Researcher: The target is TFB5, a subunit of the general transcription and DNA repair factor IIH: MPKAQKGALLQCDPPQMAMVRKIDRESGHAYILEEIDDRTCLVKENKVEEIKAKVKELMDAAMGMDEDDNDDKDSDLD

The starting binder is a nanobody, numbered sequentially along its chain: QVQLVESGGGSVQAGGSLRLSCVASGDISSITAVGWFRQAPGKEREGVAALTTGRGVTYYADSVKGRFTVSLDNAKNTVYLQMNSLKPEDTALYYCAALKSTFGVLGYPEDYDYWGQGTQVTVSA

Backbone model:
Amino acid sequence: MPKAQKGALLQCDPPQMAMVRKIDRESGHAYILEEIDDRTCLVKENKVEEIKAKVKELMDAAMGMDEDDNDDKDSDLD
Amino acid sequence: QVQLVESGGGSVQAGGSLRLSCVASGDISSITAVGWFRQAPGKEREGVAALTTGRGVTYYADSVKGRFTVSLDNAKNTVYLQMNSLKPEDTALYYCAALKSTFGVLGYPEDYDYWGQGTQVTVSA
């Protein structure tokens, strides 16, 4: 029985899951061990902080774009 | 605002069992995962067991796999931790925690938003 890569269960919503999939695809599948459901995936434990940071960067970029021209959203939820 | 209240802690001899309960109240519809964490004196808080509120995907720390079981009763808004084959190294203050954020790792205390006050578990040799 090979020593499997230890995984961390990452909970995310569907937009964040799409970001995780994109990051994983672009890296040549360096992060995801298994997608459990549409809101949960198992990521390589030694890569967890890396993918969290990359998702945060994508979220920050999306939030900046939204707040620049789409401030009817997230300005105190109106 | 979410309130979490733990109960079920106590003293037990090694090899014994305890069942912890955590009742959640308030704005619980936004909670995506609930879990149990523990902190022994002089150590960092660590994840013990957790599950997602949707499909019930579970996480267990390696040190408790096969001995502890986390479960959720949605009708009672209560999460349980069944602790079997307890060891002295399981002695700690056990916390219930809830993940409201849509992004977090089930076993990472820093990702959880709401915390109970803790219930003490003491396992004597």

Where does it sit?

Modeller: It lies against the target's strand from A8 to C12, with I36, D37 and T40 on neighbouring strands, D13 in a loop, and Q16, V48, E49, K52 and V55 in helices. All the structures are computed, and each outcome comes from comparing predicted interfaces, with nothing measured.

Researcher: With the starting design as the baseline, what does V57D/F103R/L106N do?

Modeller: It is predicted to impair binding severely. In the baseline, V57 in CDR2 rests on the target's L9, I36 and T40. In CDR3, F103 nestles among target L10, C12, Q16, K52 and V55, while L106 touches L9 and pairs backbones with it. The candidate has no reliable pose. Putting charged or polar groups on these largely greasy surfaces is the likely problem, though the blame can't be divided.

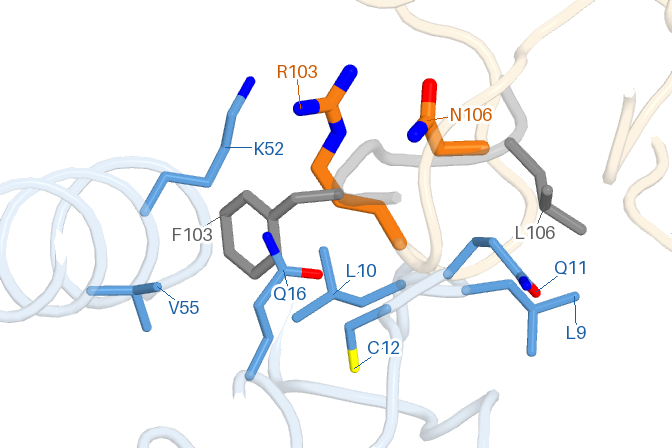
F103R and L106N are laid onto the baseline's pose near target L9, L10, C12 and V55, with old side chains gray, new ones orange and target residues blue. Throughout, dashed lines are the polar contacts of just the one model drawn; only those that persist from model to model count as bonds in the text.

Researcher: What about Y59R, in CDR2?

Modeller: That is expected to reduce affinity. The tyrosine only grazes target L9, whereas arginine lies against it and hydrogen-bonds to the backbone of target G7. However, the binder's V57 loses target T40, so the new contacts may come at the cost of how CDR2 sits.

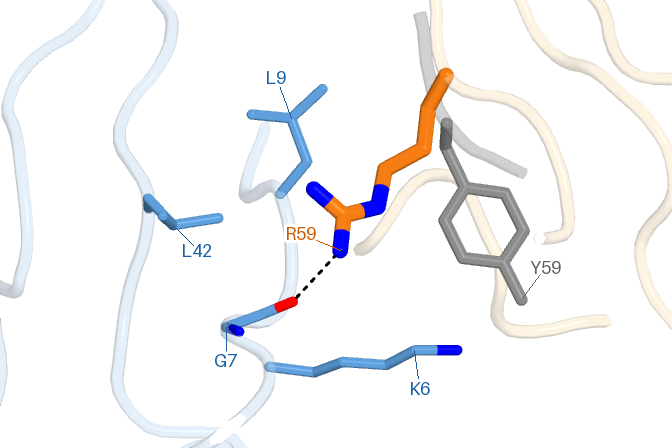
Y59R is shown with target K6, G7, L9 and L42.

Researcher: And V57K/T102Y/Y108R?

Modeller: A large loss of affinity is expected. Besides changing V57, this replaces two CDR3 residues: T102, which hydrogen-bonds to target D13 and Q16, and Y108, which leans on target V48. No dependable pose emerges. Charges replacing nonpolar contacts or a bulky ring replacing threonine could each be responsible.

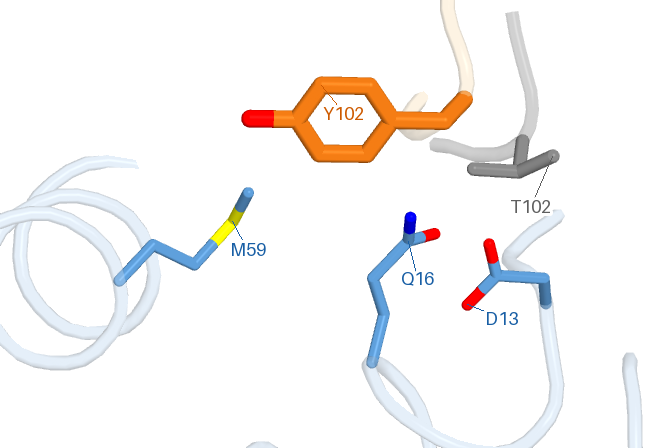
T102Y is shown with target D13, Q16 and M59.

Researcher: How does V105D fare, in CDR3?

Modeller: It is predicted to impair binding. Valine brushes target A8, L9, L10, V48 and K52. Aspartate presses against L10, but the binder's T102 loses its hydrogen bond to Q16, and Y108 comes off V48. A carboxylate probably suits these mostly nonpolar surroundings poorly and unsettles the loop.

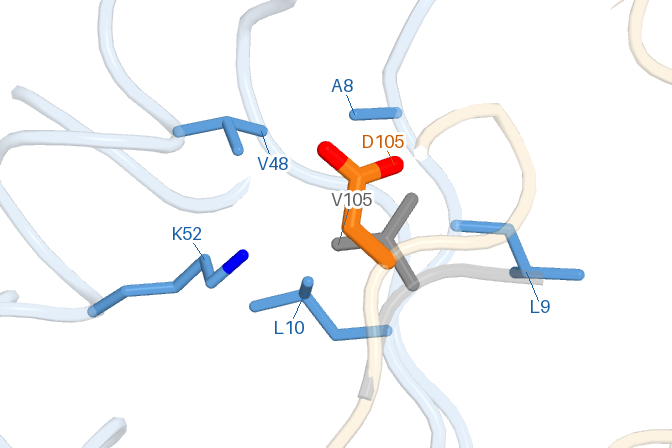
V105D is shown among target A8, L9, L10, V48 and K52.

Researcher: What happens with Y108V/E110H?

Modeller: The pair is expected to reduce affinity. Histidine removes the like-charge pairing of the binder's E110 with target E49, but valine no longer reaches target V48, and neither new residue holds a steady contact. The binder's V105 gains target A8, while T102 loses its bond to Q16. Any relief from repulsion seems to be outweighed.

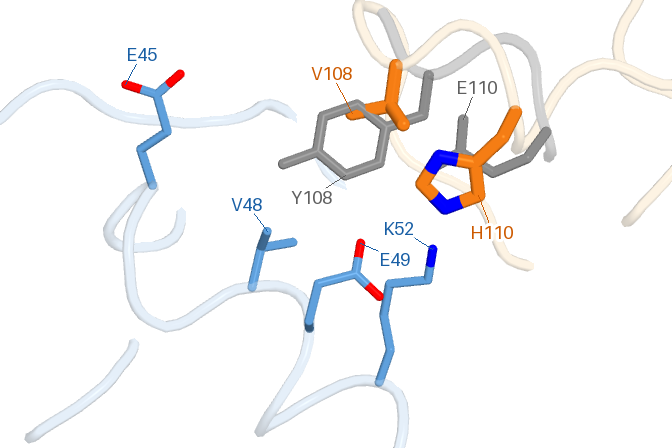
Y108V and E110H are shown with target E45, V48, E49 and K52.

Researcher: And S29F/G54S/K100G, one mutation in each CDR?

Modeller: This candidate is predicted to improve binding and becomes the baseline. Positions 29 and 100 make no lasting target contact before or after, and the new S54 merely skims target R39. The contacts don't explain the gain, although a change in loop shape is possible.

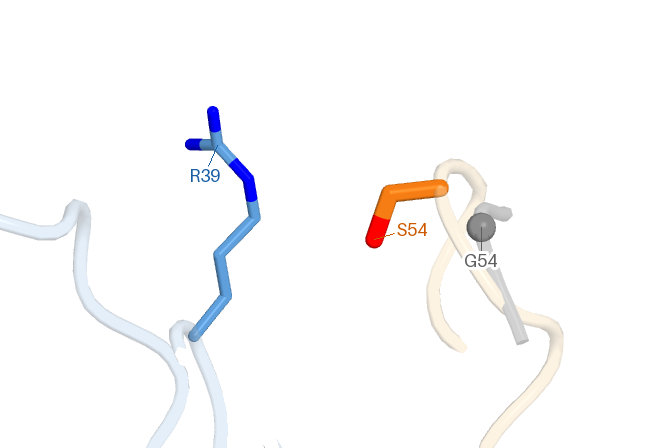
G54S is shown beside target R39.

Researcher: What does F103K do by itself?

Modeller: It is predicted to impair binding sharply, leaving no trustworthy pose. Phenylalanine fills the pocket formed by target L10, C12, Q16, K52 and V55. Lysine would bring a positive charge into that largely hydrophobic space, near the target's own K52. Arginine may have met the same difficulty earlier.

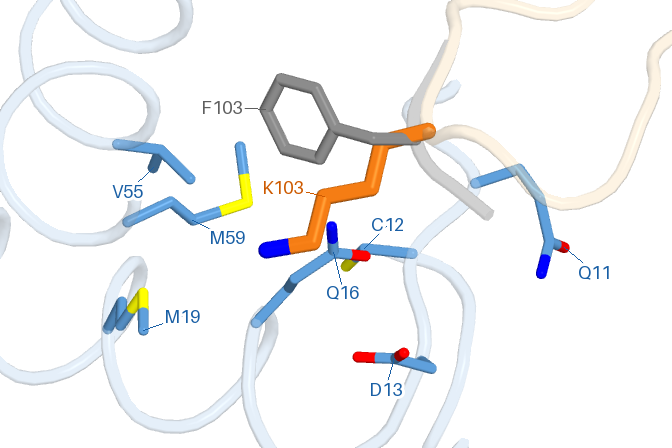
F103K is laid onto the baseline's pose near target C12, Q16, M19 and V55.

Researcher: How about T52I/T102G?

Modeller: Affinity is expected to fall steeply. In CDR2, I52 makes firmer contact with target Q11 and T40 than threonine does, and the binder's R55 gains contacts with target D37 and R39, but V57 slips off I36 and T40. Glycine at 102 keeps the backbone bond to target D13 while giving up the packing against it and the bond to Q16. Either mutation could account for the loss.

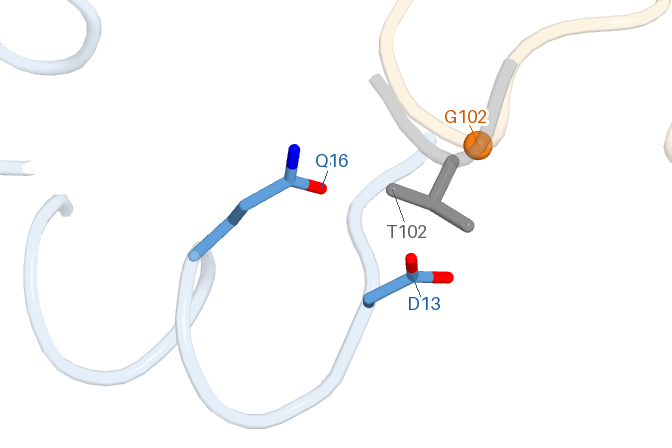
T102G is shown with target D13 and Q16.

Researcher: And T32P/T58S/Y59L?

Modeller: Together they are predicted to impair binding. Proline in CDR1 sits against target Q11, as threonine does, but positions 58 and 59 lose their faint touch on target L9. The binder's V57 also leaves L9, and framework D62 loses its salt bridge to target K6. Residues 58 and 59 may help position that edge of the binder.

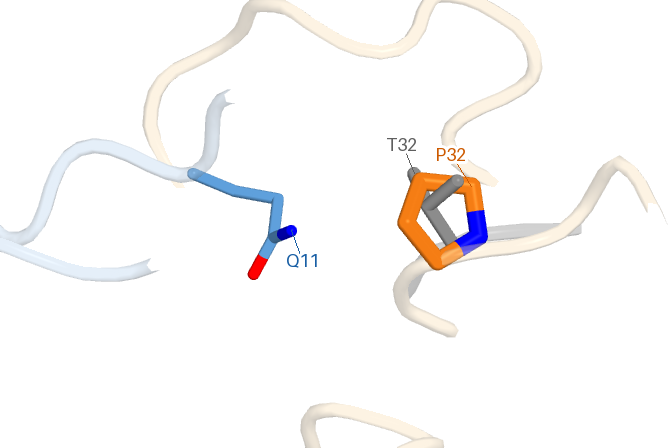
T32P is shown beside target Q11.

Researcher: What comes of L99M, in CDR3?

Modeller: It is expected to enhance affinity, so it is carried forward. Methionine touches target Q11 more lightly than leucine does, but the binder's T32 now hydrogen-bonds to Q11, and T102 switches its backbone partner from target D13 to C12. The flexible, unbranched side chain may let its neighbours settle more comfortably.

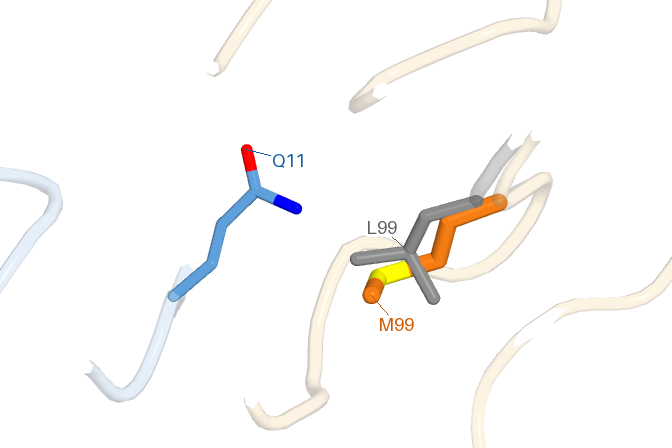
L99M is shown beside target Q11.

Researcher: What about T102I on that baseline?

Modeller: The prediction is that it impairs binding greatly. Threonine hydrogen-bonds to target D13 and Q16, and through its backbone to C12. Isoleucine still lies against D13 and Q16 but makes none of those bonds. Both side chains are beta-branched, which suggests that this polar spot needs a hydrogen-bonding partner more than nonpolar bulk.

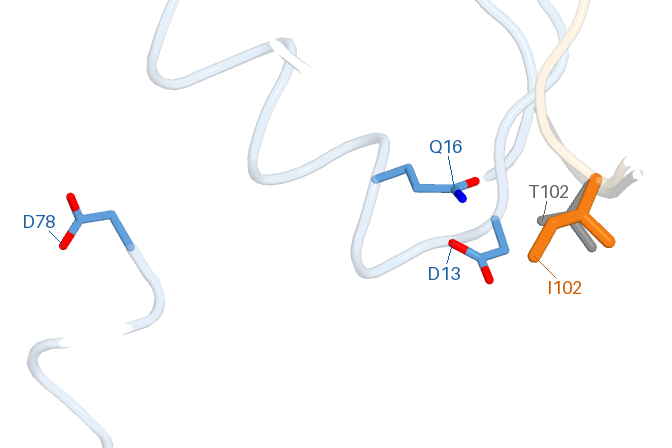
T102I is shown with target D13, Q16 and D78.

Researcher: And R55N/L106S?

Modeller: These are expected to reduce affinity drastically. In the baseline, R55 in CDR2 forms salt bridges with target D37 and D38, and L106 covers target L9. Asparagine lacks the charge and serine the greasy surface, and the candidate finds no convincing pose. Their separate costs are unknown.

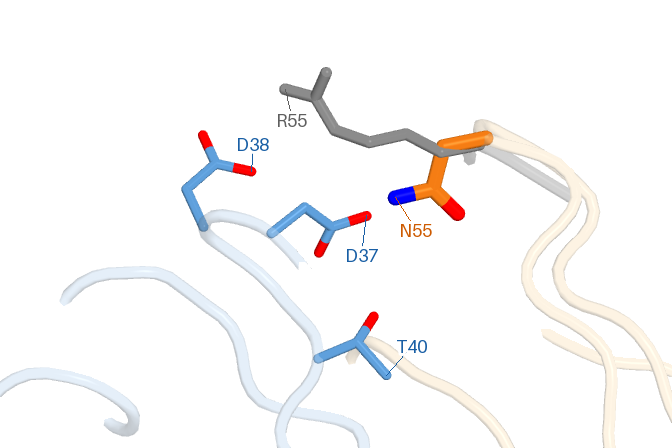
R55N is laid onto the baseline's pose near target D37, D38 and T40.

Researcher: How does V34M/V57I compare?

Modeller: Predicted binding is essentially unchanged, and the baseline stays. Position 34 in CDR1 has no steady target contact either way. Isoleucine at 57 meets the same target L9, I36 and T40 as valine, so the patch appears to accept a slightly larger hydrophobic residue.

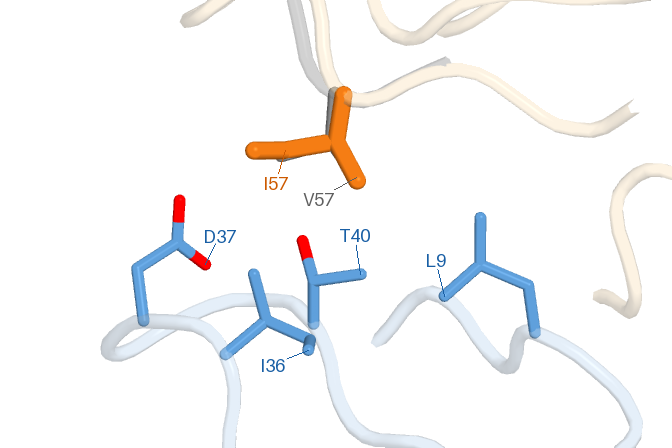
V57I is shown with target L9, I36, D37 and T40.

Researcher: What of T32N/T102R/F103L?

Modeller: Affinity is expected to stay about level, so these aren't kept. N32 rests on target Q11 without threonine's hydrogen bond, and the binder's M99 closes in on Q11. Leucine at 103 reaches the same pocket residues as phenylalanine. R102 loses the bond to target Q16 but forms a salt bridge and a backbone bond with D13, plausibly supplying the polar partner that isoleucine cannot. Gains and losses may be cancelling.

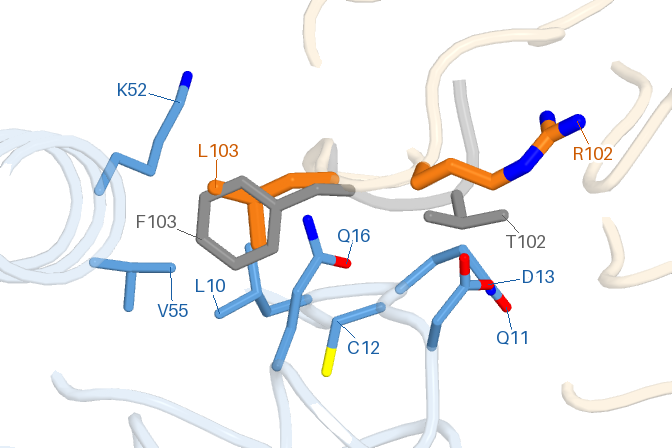
F103L and T102R are shown with target L10, C12, D13, Q16 and V55.

Researcher: And V34M alone?

Modeller: It makes no appreciable difference to predicted binding and isn't retained. Neither side chain engages the target steadily. This also suggests that V57I is close to neutral in the earlier pair.

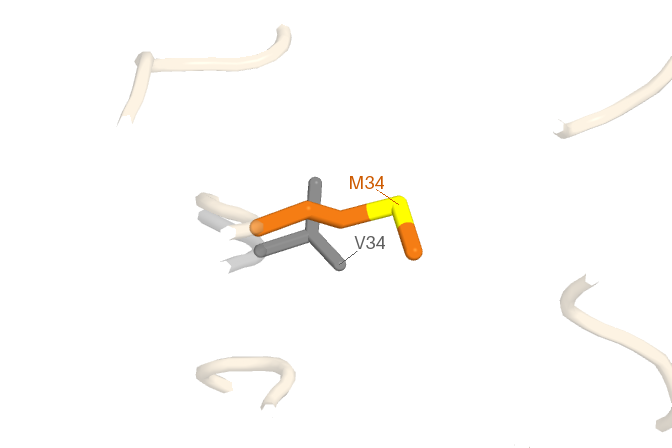
V34M is shown with no target residue close enough to draw.

Researcher: What does F29S/V34M/G100K give?

Modeller: Expected affinity is much the same, and the baseline stands. None of these positions holds a target contact before or after. Elsewhere, the binder's T52, M99 and S101 gain contacts with target Q11, while R55 stops packing against D37 and Y108 against V48. Undoing two of the earlier three mutations costs little, which hints that G54S matters most, but the changed background leaves that uncertain.

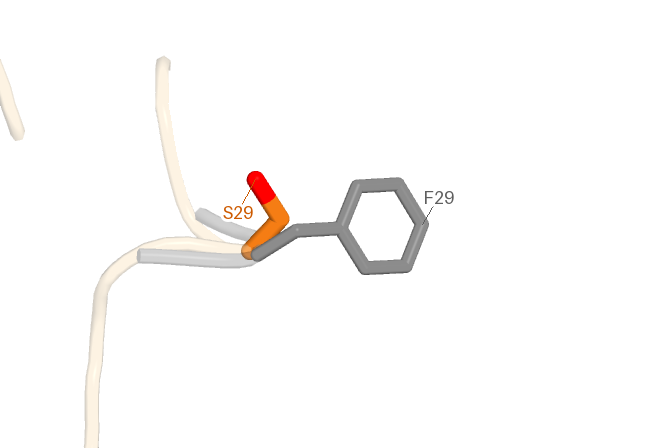
F29S is shown with no target residue near enough to draw.

Researcher: And T32N/F103I?

Modeller: This pair is predicted to improve binding and becomes the baseline. N32 gives up the hydrogen bond to target Q11 and only brushes Q11 and D13. I103 keeps target L10, C12, Q16 and V55 but no longer lies against K52. The binder's M99 settles onto Q11, and S101 and T102 gain backbone hydrogen bonds to it, while T102 loses its bond to C12. A compact residue in the pocket may seat CDR3 better, though neither mutation is tested alone.

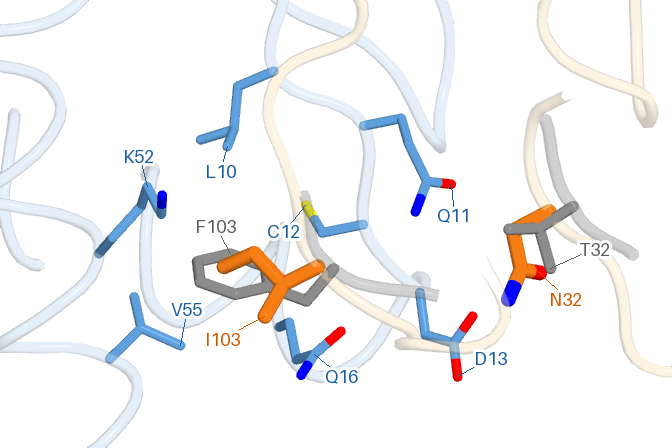
F103I and T32N are shown with target L10, Q11, C12, D13, Q16 and V55.

Researcher: Which design comes out best overall?

Modeller: That last candidate, which carries S29F/T32N/G54S/L99M/K100G/F103I. It has a confidently modelled interface and is predicted to bind far better than the start: QVQLVESGGGSVQAGGSLRLSCVASGDIFSINAVGWFRQAPGKEREGVAALTTSRGVTYYADSVKGRFTVSLDNAKNTVYLQMNSLKPEDTALYYCAAMGSTIGVLGYPEDYDYWGQGTQVTVSA

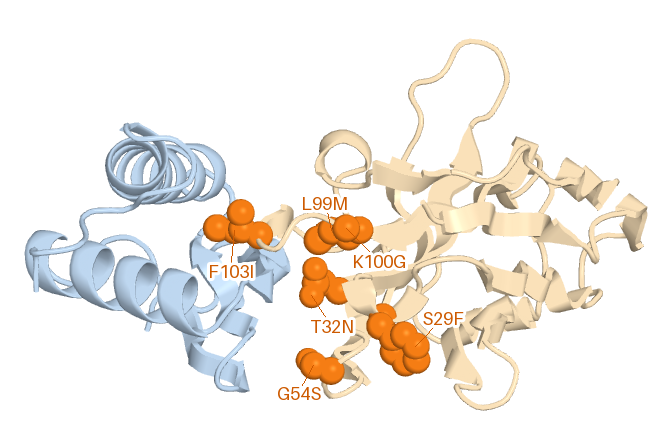
The final complex is shown with the target pale blue, the binder pale orange and the side chains that differ from the start as orange spheres.

Researcher: So what does this target want from a binder?

Modeller: The predictions favor a CDR3 that runs along the target's strand, with the backbones of T102, G104 and L106 pairing with target D13, Q11 and L9. Position 103 needs a hydrophobic side chain for the pocket by target L10, C12 and V55: isoleucine is in the best design, and phenylalanine and leucine also fit. Position 102 needs a polar partner for target D13 or Q16, such as threonine or possibly arginine. Methionine is preferred to leucine at 99.

Around that core, they favor valine at 105 and valine or isoleucine at 57. They also support keeping L106 on target L9, Y108 on V48 and R55 by the acidic D37 and D38, though those three change only in combinations. D111 pairs with target K52 in both the starting and final designs, but is untested.

They disfavor charge at 103 and 105, and probably at 57, as well as isoleucine at 102, small polar residues at 106 and disturbing Y59. A new contact is of little use if it dislodges its neighbours.